A binder for an HPt domain-containing protein: predicted effects of antibody mutations

The target is an HPt domain-containing protein from an Alphaproteobacteria bacterium, possibly one domain of a longer protein.

Target sequence: MGYDVDVIDLDMLKQVQTLLKERWPELVDGYLESATTYIDNIKNGLVDGDAHVVSSNAHPLKSSSSGIGIVSVGEIAGAIEDGAKGAIENGADMSHLDDLVLLLDDAFQRAVPRLRATVGECASV

The first parent sequence is an antibody Fv, with residues numbered sequentially along each chain: VH: QVQLQESGPGLVKPSETLSLTCTVSGGSIRSSFLSWIRQPPGKGLEWIGYILSAGVANYNPSLKSRVTISVDTSKKQFSLKLSSVTAADTAVYYCARRAVSRDEIRSIIWGQGTMVTVSS VL: QSALTQPASVSGSPGQSITISCTGTSSDIGGSNSISWYQQHPGKAPKFMIYDVSKRASGVSNRFSGSKSGNTASLTISGLQAEDEADYYCSSLGPKRIIAFGGGTKLTVL

The two are predicted to dock like this:
Amino acid sequence: MGYDVDVIDLDMLKQVQTLLKERWPELVDGYLESATTYIDNIKNGLVDGDAHVVSSNAHPLKSSSSGIGIVSVGEIAGAIEDGAKGAIENGADMSHLDDLVLLLDDAFQRAVPRLRATVGECASV
Amino acid sequence: QVQLQESGPGLVKPSETLSLTCTVSGGSIRSSFLSWIRQPPGKGLEWIGYILSAGVANYNPSLKSRVTISVDTSKKQFSLKLSSVTAADTAVYYCARRAVSRDEIRSIIWGQGTMVTVSS
Amino acid sequence: QSALTQPASVSGSPGQSITISCTGTSSDIGGSNSISWYQQHPGKAPKFMIYDVSKRASGVSNRFSGSKSGNTASLTISGLQAEDEADYYCSSLGPKRIIAFGGGTKLTVL
């Protein structure tokens, strides 16, 4: 089914932001750094035909994204994980993951400025 | 409507580096497979390589030691460098872009091609 | 990875059907679902026609169809027309996601 690349659960995002207070910028920086690494590993795994690398990086990306309300990244990462597990279990071709990986990249690049804006909401501007 | 245009020198001396740029207009370069393909005069198509728009590249093994593809998403450009050229590298060079199709129909847009001649 | 094998030329008369073959190995054709076909008229860039073995690209006539059997992919053009005269290339996405092209087939419409 089609995936929306621009969905953030704003209530969940605000709840986590409120909980962490002055530590929120550190969480955002950590998430963006880790997610960047996971996405790069997924792309390399796809190019190499390595379904284990794809699956093992999609799983933590799904969990971390969903946990702070980055819905689009979490859902697309979940679909990638499921497809990679299918390739592991029965040797299925991973070519159907090509579009999902492109959508994942788009969703993440859309989320980056939205997350960074939450760090920059201090009244100095 | 997305369009691609190759640019670069049409004449390159043997042993030098062939350098081409593809400029994408009419749309974003994000979330794309960005490819270089060449065709020697009167011969068939040869895939050189592709790059995912976020910087992961894959190359034709026969050219891998001499080829680099790079992308600048903010300029909507991607480039080809092919080092240590010989007359065998004389060809029409094409760039091509495949983006995610949201209509479930895939399309690939090709540039018009640019002739590069390797000659003394 | 070697180039895929296509006949150098095929010919047909207007209104007939013709088939262009593309033969490879089990790794580049038999086991691959990522097989594409391109049409190239003289002096022009290739045009994307068929992908994923049998799916037509945007704007491609249903006179063009693709199939695969064993290690051979096929492009069939029905109701042959003069403008179908061109070079045709197959391609596959093989192991390690390396793209291979066939040598090309010149179609002549007599």
């Amino acid at each position: 089914m089609g995936y929306d690349v621009d969905v953030i659960d704003l209530d969940m995002l605000k709840q986590v932001q409120t909980l962490l207070k002055e530590r929120w910028p550190e969480l955002v920086d950590g998430y963006l750094e880790s997610a960047t690494t996971y996405i790069d590993n997924i792309k390399n795994g796809l190019v190499d035909g390595d379904a284990h690398v794809v699956s093992s990086n999609a799983h933590p990306l799904k969990s971390s994204s969903s946990g702070i309300g980055i819905v689009s990244v979490g859902e697309i990462a979940g679909a990638i994980e499921d497809g990679a597990k299918g390739a592991i279990e029965n040797g299925a071709d991973m070519s159907h993951l090509d579009d999902l990986v492109l959508l994942l990249d788009d969703a993440f690049q859309r989320a980056v400025p939205r997350l960074r804006a939450t760090v920059g909401e201090c009244a100095s501007v | 409507q997305v369009q691609l245009q190759e640019s670069g020198p049409g004449l390159v001396k043997p042993s030098e580096t062939l350098s081409l740029t593809c400029t994408v207009s009419g749309g974003s370069i994000r979330s794309s497979f960005l490819s270089w393909i060449r065709q020697p005069p009167g011969k068939g198509l040869e895939w050189i390589g592709y790059i995912l728009s976020a910087g992961v590249a894959n190359y034709n093994p026969s050219l891998k030691s001499r080829v680099t593809i790079s992308v600048d998403t903010s300029k909507k450009q991607f480039s080809l460098k092919l080092s240590s050229v010989t007359a065998a590298d004389t060809a029409v060079y094409y760039c091509a872009r495949r983006a995610v199709s949201r209509d479930e129909i895939r399309s690939i847009i090709w540039g018009q091609g640019t002739m590069v001649t390797v000659s003394s | 990875q070697s180039a895929l094998t296509q006949p150098a030329s095929v010919s047909g008369s207007p209104g007939q059907s013709i088939t262009i073959s593309c033969t490879g190995t089990s790794s580049d054709i038999g086991g691959s679902n990522s097989i594409s076909w391109y049409q190239q008229h003289p002096g022009k860039a290739p045009k994307f026609m068929i992908y994923d073995v049998s799916k037509r690209a945007s704007g491609v006539s249903n006179r063009f169809s693709g199939s695969k059997s064993g290690n051979t992919a096929s492009l069939t053009i029905s109701g042959l027309q003069a403008e179908d005269e061109a070079d045709y290339y197959c391609s596959s996405l093989g192991p390690k996601r390396i793209i291979a092209f066939g040598g090309g087939t010149k179609l002549t419409v007599l």

No measured affinities support the outcomes below; they and the structures alike are computed predictions.

Problem 1. Should I expect the heavy-chain mutation p.Arg98Lys, in CDR-H3, to boost binding?

Solution. No, expect a decline: the mutant is predicted to bind less well, and the parent sequence stays as it is. In the parent, heavy Arg98 forms salt bridges with target Asp98 and Asp99. The model finds no reliable placement for Lys98. Both side chains are positively charged, so charge alone does not seem to be enough here; the larger arginine head group, which can serve two acids at once, probably suits this pair better.

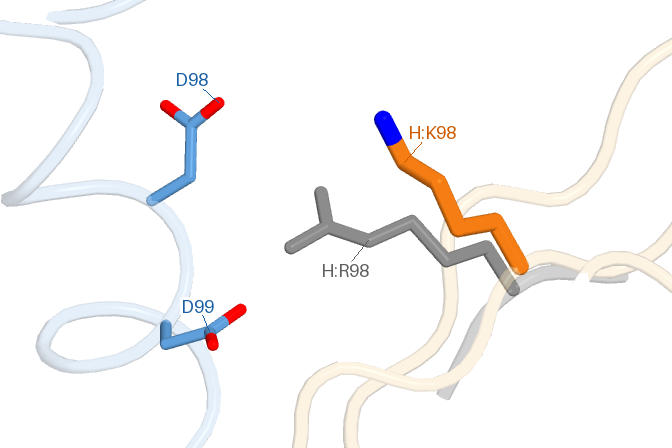
Close-up of heavy p.Arg98Lys laid onto the parent's pose, with the old side chain gray, the new one orange and target residues Asp98 and Asp99 blue. Dashes in these pictures mark polar contacts in a single prediction; the text counts only contacts that most of the models share.

Problem 2. Should the heavy-chain combination p.Ser31Thr, p.Ser32His and p.Phe33Tyr in CDR-H1, with p.Arg98Lys in CDR-H3, be avoided?

Solution. Yes, predicted binding drops by a large margin, and the parent sequence is kept. In the parent, heavy Phe33 packs against target Asp98 and Leu102, Ser31 lightly touches Leu102 and Asp106, Ser32 lightly touches Leu102, and Arg98 holds its two acids. None of the four new residues has a dependable modelled position. Losing Arg98 probably contributes, since p.Arg98Lys is also predicted to weaken binding by itself. The shares of the three CDR-H1 mutations cannot be separated.

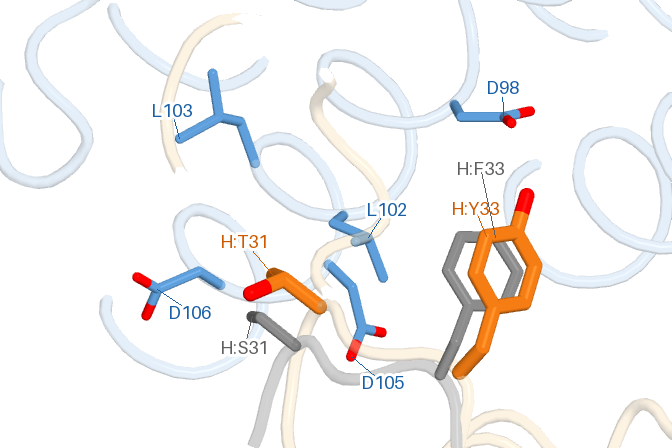
Close-up of heavy p.Phe33Tyr and p.Ser31Thr laid onto the parent's pose, with target residues Asp98, Leu102, Leu103, Asp105 and Asp106.

Problem 3. Describe how the mutant with heavy p.Ser31Asp (CDR-H1) and p.Ser53Thr (CDR-H2) binds the target compared with the parent sequence.

Solution. It is predicted to bind much more weakly than the parent, which remains in place. Heavy Ser31 makes only slight contact with target Leu102 and Asp106, and Ser53 has no lasting contact at all. The model cannot place either replacement with confidence. A likely factor is charge: Asp31 brings a negative group towards a stretch of target that already carries Asp105 and Asp106. The two mutations arrive together, so this remains a suspicion.

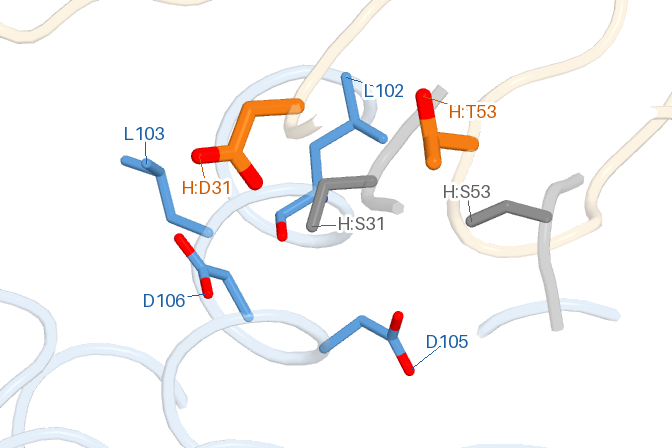
Close-up of heavy p.Ser31Asp and p.Ser53Thr, with target residues Leu102, Leu103, Asp105 and Asp106.

Problem 4. Should I expect heavy p.Phe33Trp (CDR-H1) together with light p.Pro95Lys (CDR-L3) to boost binding?

Solution. Yes, a boost is likely: the mutant is predicted to bind better, and both mutations pass into the new parent sequence. Heavy Trp33 keeps the packing of Phe33 on target Asp98 and Leu102 and adds a hydrogen bond to Asp99. Light Lys95, like Pro95 before it, shows no lasting contact. The backbone of heavy Ala54 also gains a hydrogen bond to target Lys43. Tryptophan is aromatic like phenylalanine but can also hydrogen-bond, which may help, though no mutant here tests it without Lys95.

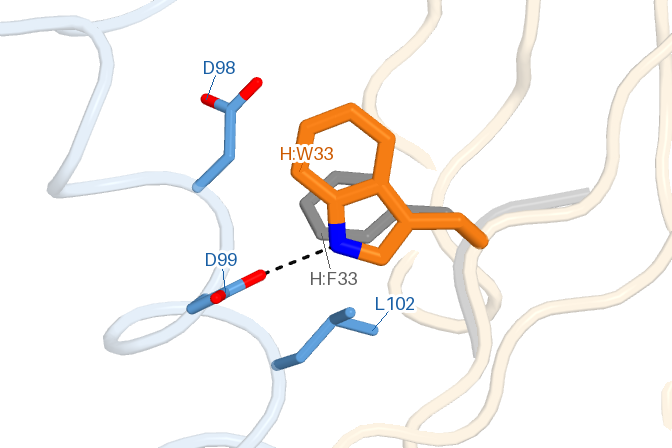
Close-up of heavy p.Phe33Trp, the old binder laid onto the new pose, with target residues Asp98, Asp99 and Leu102.

Problem 5. Should the heavy-chain pair p.Ser53Asn and p.Ala54Asn, both in CDR-H2, be avoided?

Solution. Yes, predicted binding drops, and the parent sequence does not change. Heavy Asn53 only brushes target Leu102, as Ser53 does. At position 54 the parent's alanine packs on target Asp105 and bonds to Lys43 through its backbone; Asn54 keeps only loose contacts with Lys43, Val101, Leu102 and Asp105. Elsewhere heavy Arg102 now packs on target Tyr3, and heavy Arg106 forms a salt bridge with Asp99, yet these gains do not rescue the prediction. The bulkier asparagine at 54 may disturb a close fit that small alanine allows.

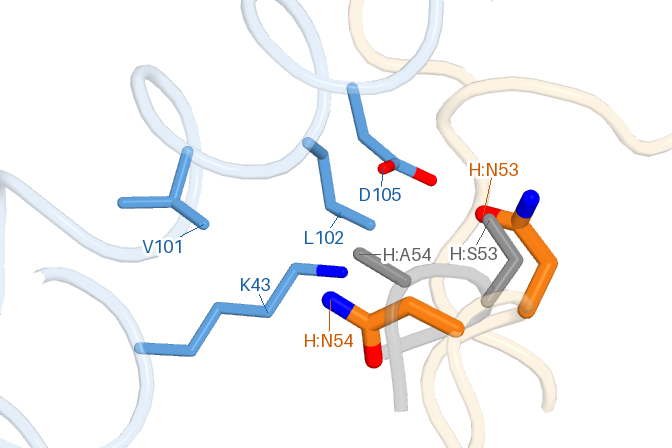
Close-up of heavy p.Ala54Asn and p.Ser53Asn, with target residues Lys43, Val101, Leu102 and Asp105.

Problem 6. Describe how the mutant with heavy p.Arg30Tyr (CDR-H1), p.Ala54Asp and p.Val56Tyr (CDR-H2), and p.Val100Asp (CDR-H3) binds the target compared with the parent sequence.

Solution. It is predicted to bind much more weakly than the parent, which is retained. In the parent, heavy Arg30 forms a salt bridge with target Asp106, although it also lies near the like-charged Arg110. Heavy Val56 packs on Lys43, and Val100 packs on Asp99, Leu102 and Leu103. No new side chain has a trustworthy modelled position. Swapping greasy Val100 for a negative aspartate beside target Asp99 is a plausible cause, but four mutations together leave the blame unassigned.

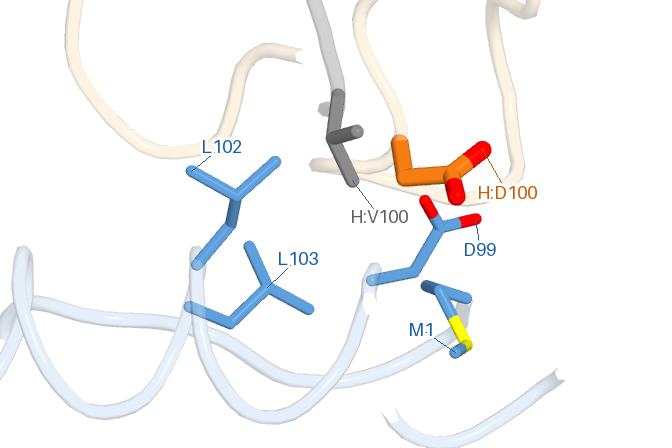
Close-up of heavy p.Val100Asp laid onto the parent's pose, with target residues Met1, Asp99, Leu102 and Leu103.

Problem 7. Should I expect heavy p.Val56Lys, in CDR-H2, to boost binding?

Solution. No, expect a decline: predicted binding is weaker, and valine stays in the parent sequence. Heavy Val56 packs on target Lys43, whereas Lys56 packs on Val47 instead, and the backbone hydrogen bond from heavy Ala54 to Lys43 disappears. The new positive charge finds no acidic partner in this pose, which may be why it brings no benefit.

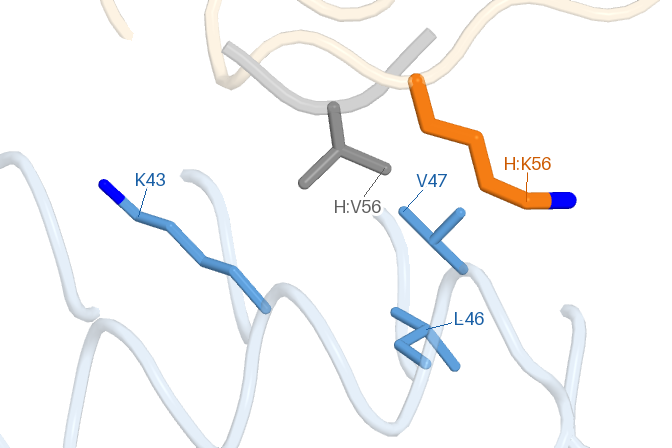
Close-up of heavy p.Val56Lys, with target residues Lys43, Leu46 and Val47.

Problem 8. Should light p.Arg97Met, in CDR-L3, be avoided?

Solution. Yes, predicted binding drops sharply, and the parent sequence keeps its arginine. Light Arg97 packs on target Leu46 and forms a salt bridge with Asp98. Met97 has no confidently modelled position. Methionine is long and greasy but uncharged, so it cannot replace the salt bridge, and that loss is the likely reason. This is a single mutation, so the predicted fall belongs to position 97 itself.

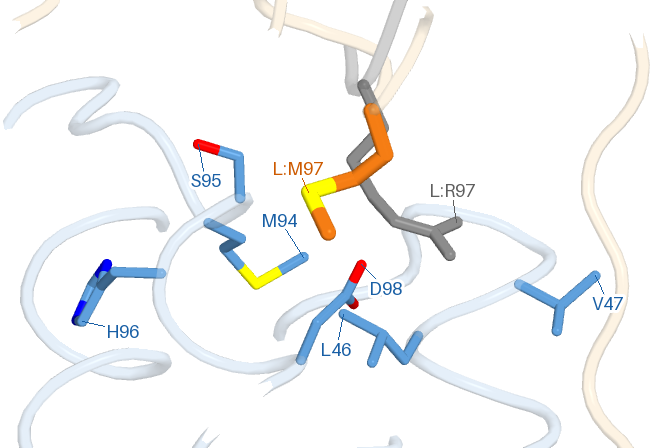
Close-up of light p.Arg97Met laid onto the parent's pose, with target residues Leu46, Val47, Met94, Ser95, His96 and Asp98.

Problem 9. Describe how the mutant with heavy p.Arg30Tyr (CDR-H1) and p.Glu104Val (CDR-H3) binds the target compared with the parent sequence.

Solution. It is predicted to bind more weakly than the parent, which is unchanged. Heavy Tyr30 touches target Asp105, Asp106 and Gln109 only lightly, without the salt bridge Arg30 makes to Asp106. Heavy Glu104 hydrogen-bonds to the backbone of target Met1; Val104 has no lasting contact. Heavy Val100 also stops packing on Leu102. In return, heavy Arg102 packs on target Tyr3 and Asp4, and heavy Arg106 pairs with Asp99. Both mutations remove a polar or charged link, which probably outweighs those gains, but their separate effects are unknown.

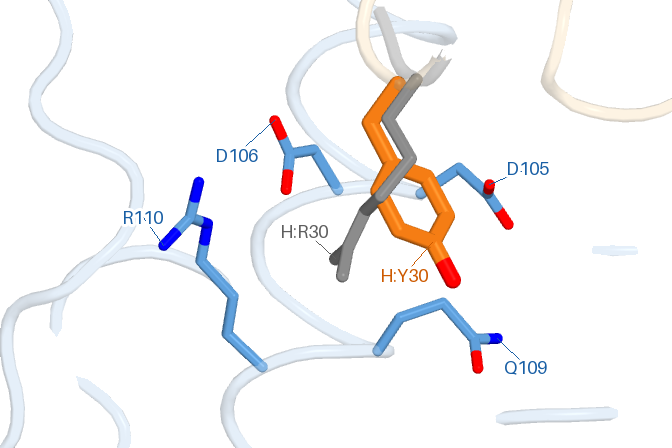
Close-up of heavy p.Arg30Tyr, with target residues Asp105, Asp106, Gln109 and Arg110.

Problem 10. Should I expect heavy p.Trp33Phe (CDR-H1), p.Arg102Ala and p.Glu104Asn (CDR-H3), with light p.Leu93Lys (CDR-L3), to boost binding?

Solution. Yes, a large boost is predicted, and all four mutations enter the new parent sequence. Heavy Phe33 still packs on target Asp98 and Leu102 but gives up tryptophan's hydrogen bond to Asp99. Heavy Ala102 makes only light contacts, as Arg102 does. Heavy Asn104 packs on target Gly2 and hydrogen-bonds to the backbone of Tyr3, while light Lys93 gains a salt bridge with Asp98. Heavy Arg30 exchanges its salt bridge with Asp106 for a hydrogen bond to Gln109, away from Arg110, and heavy Ser31 moves its hydrogen bond from Asp106 to Asp105. Placing a positive lysine by an acid plausibly helps, but no mutant isolates any of the four.

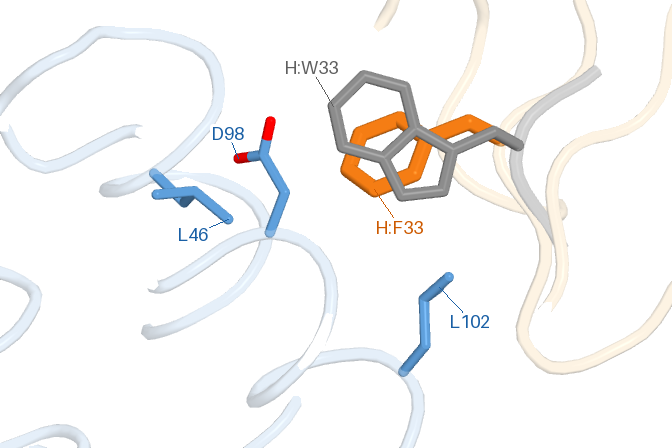
Close-up of heavy p.Trp33Phe, the old binder laid onto the new pose, with target residues Leu46, Asp98 and Leu102.

Problem 11. Should heavy p.Ser31Ala and p.Ser32Phe (CDR-H1), with p.Leu52Pro and p.Val56Asn (CDR-H2), be avoided?

Solution. Yes, predicted binding drops by a large margin, and the parent sequence stands. Heavy Ala31 packs on target Asp106 but cannot make Ser31's hydrogen bond to Asp105. Phe32 touches Leu102 no more firmly than Ser32 does. Pro52 loses Leu52's packing on Lys43, and Asn56 only grazes Asn44 and Val47, where Val56 packs. The whole pose shifts, and heavy Arg98 loses its salt bridge with Asp98. Less greasy contact from CDR-H2 is a likely contributor, though the four effects are entangled.

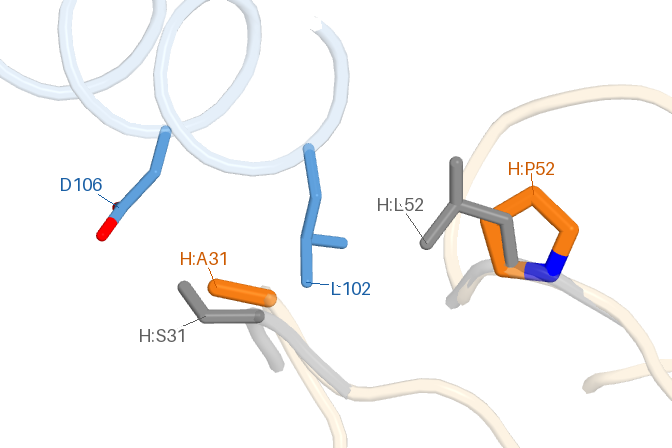
Close-up of heavy p.Ser31Ala and p.Leu52Pro, the old binder laid onto the new pose, with target residues Leu102 and Asp106.

Problem 12. Describe how the mutant with heavy p.Val100Phe (CDR-H3) and light p.Arg97Gly (CDR-L3) binds the target compared with the parent sequence.

Solution. It is predicted to bind much more weakly than the parent, which carries on unaltered. Heavy Val100 packs on target Asp99, Leu102 and Leu103. Light Arg97 packs on Leu46, hydrogen-bonds to that residue's backbone and forms a salt bridge with Asp98. Neither replacement is placed reliably. Glycine has no side chain with which to do arginine's work, which probably accounts for part of the fall; whether Phe100 is too large for its site remains open.

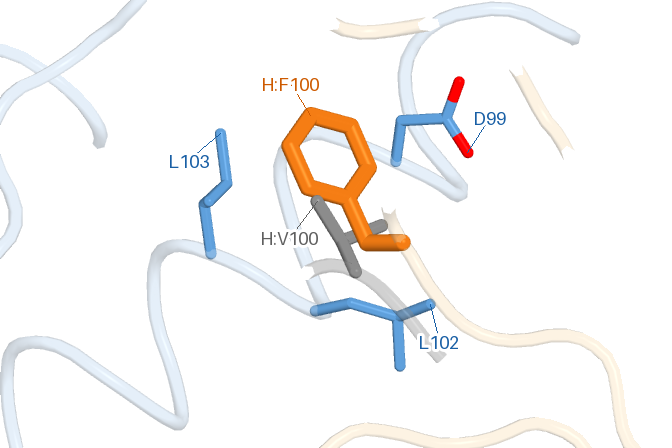
Close-up of heavy p.Val100Phe, with target residues Asp99, Leu102 and Leu103.

Problem 13. Should I expect light p.Lys95Gly, in CDR-L3, to boost binding?

Solution. No, expect a steep decline; the parent sequence keeps Lys95. In the current parent, light Lys95 hydrogen-bonds to the backbone of target Gly91. Gly95 merely grazes Asp93 and Met94, and heavy Arg30 loses its hydrogen bond to Gln109. Glycine lacks the side chain needed for the Gly91 contact, a probable cause, although the contacts alone hardly explain so large a predicted drop.

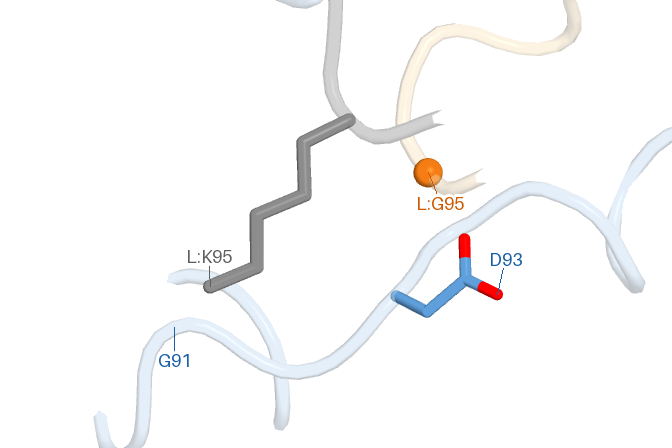
Close-up of light p.Lys95Gly, with target residues Gly91 and Asp93.

Problem 14. Should heavy p.Val56Lys, in CDR-H2, be avoided in the current parent sequence?

Solution. No, it is predicted to boost binding, and Lys56 joins the new parent sequence. Heavy Val56 packs on target Asn44 and Val47. Lys56 keeps both contacts, packs on Asp48 as well and forms a salt bridge with it, while its backbone hydrogen-bonds to Asn44. The same mutation is predicted to hurt in Problem 7, where Lys56 meets no acid. The partner in Asp48 probably makes the difference, so the value of a mutation depends on the background around it.

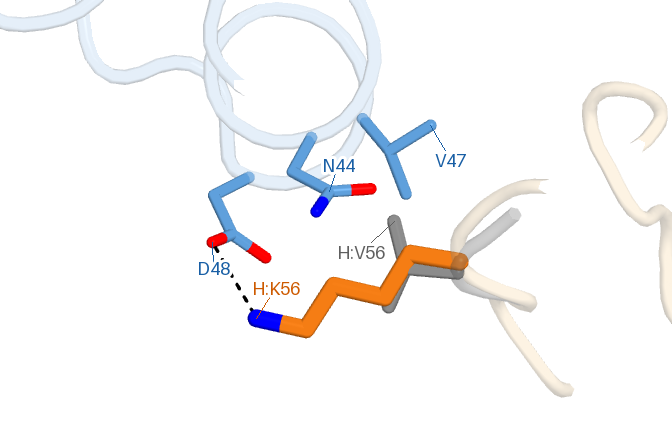
Close-up of heavy p.Val56Lys, with target residues Asn44, Val47 and Asp48.

Problem 15. Describe how the mutant with heavy p.Asn104Pro (CDR-H3) and light p.Arg97Thr (CDR-L3) binds the target compared with the parent sequence.

Solution. It is predicted to bind much more weakly than the parent, which is kept. Heavy Asn104 packs on target Gly2, Tyr3 and Leu103 and hydrogen-bonds to the backbone of Tyr3. Light Arg97 packs on Leu46 and Gly49, bonds to the backbone of Leu46 and pairs with Asp98. The model places neither new residue securely. Threonine is short and uncharged, so losing arginine's salt bridge is a likely factor; proline's share cannot be told apart.

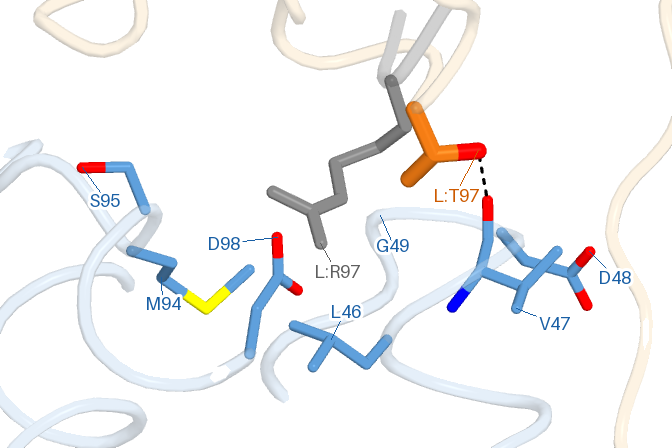
Close-up of light p.Arg97Thr, with target residues Leu46, Val47, Asp48, Gly49, Met94, Ser95 and Asp98.

Problem 16. Should I expect heavy p.Arg30Ser (CDR-H1) and p.Lys56Ser (CDR-H2) to boost binding?

Solution. No, expect a large decline, with the parent sequence left as it is. Heavy Arg30 only lightly touches target Gln109 in this parent, and Ser30 packs on Val5 instead. Heavy Lys56 gives way to a serine with no lasting contact, so the links to Asn44, Val47 and Asp48 vanish. The binder also adopts a different pose. Short, uncharged Ser56 cannot reproduce the salt bridge with Asp48, which probably matters, but the two mutations are not separated.

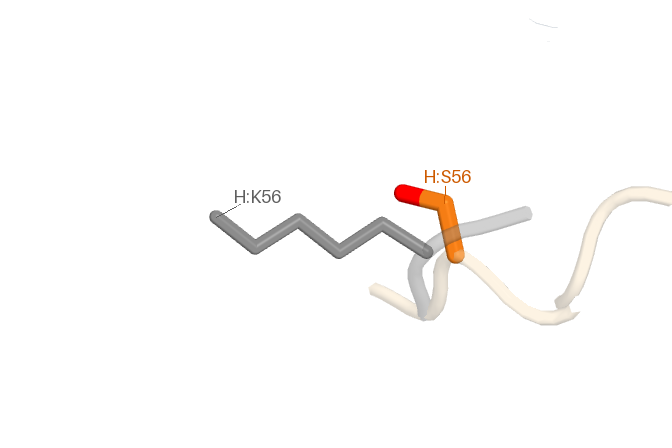
Close-up of heavy p.Lys56Ser, the old binder laid onto the new pose, with no target residue close enough to be drawn.

The best design overall is the mutant from Problem 14, predicted to bind far better than the first parent. It differs from that sequence by heavy p.Val56Lys, p.Arg102Ala and p.Glu104Asn, and light p.Leu93Lys and p.Pro95Lys; heavy position 33 is phenylalanine again. Its full sequence is: VH: QVQLQESGPGLVKPSETLSLTCTVSGGSIRSSFLSWIRQPPGKGLEWIGYILSAGKANYNPSLKSRVTISVDTSKKQFSLKLSSVTAADTAVYYCARRAVSADNIRSIIWGQGTMVTVSS VL: QSALTQPASVSGSPGQSITISCTGTSSDIGGSNSISWYQQHPGKAPKFMIYDVSKRASGVSNRFSGSKSGNTASLTISGLQAEDEADYYCSSKGKKRIIAFGGGTKLTVL

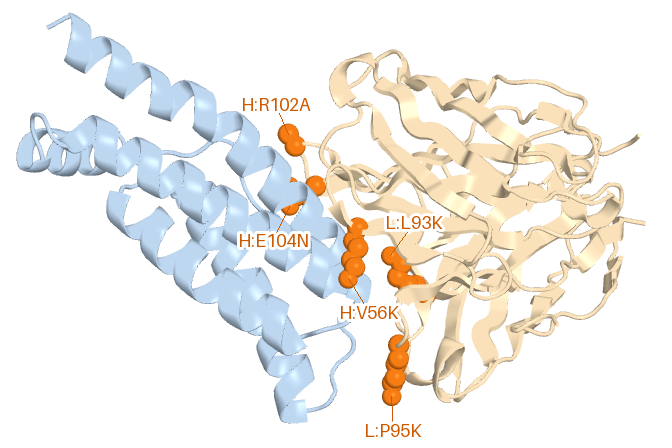
The whole final complex, with the target pale blue, the binder pale orange and the side chains that differ from the start shown as orange spheres.

What does this target want from a binder? Above all, the predictions favor positive side chains facing its acids. Heavy Arg98 serves target Asp98 and Asp99, and even lysine is predicted to be worse there. Light Arg97 reaches Asp98 and Leu46; methionine alone is predicted to be very costly, and glycine and threonine appear only in combinations that also fare badly. Light Lys93 adds another partner for Asp98, though its benefit is never isolated. Heavy Lys56 is favored when it can reach Asp48, but not in the earlier background where it does not.

Between these charges, the predictions favor greasy contacts: heavy Phe33 on Asp98 and Leu102, heavy Val100 on Asp99, Leu102 and Leu103, and heavy Leu52 on Lys43 and Val47. Tryptophan at 33 also appears in an improved mutant, so an aromatic ring seems suitable, while tyrosine is seen only in a poor combination. Polar side chains have their place at the edges: heavy Asn104 with the backbone of Tyr3, heavy Ser31 with Asp105, and light Lys95, whose replacement by glycine is predicted to be very harmful.

The predictions advise against removing the arginines at heavy 98 and light 97, or trimming light Lys95. More tentatively, because the evidence comes from combinations, they also caution against adding negative charge at heavy 31, 54 or 100, and against asparagine at heavy 54.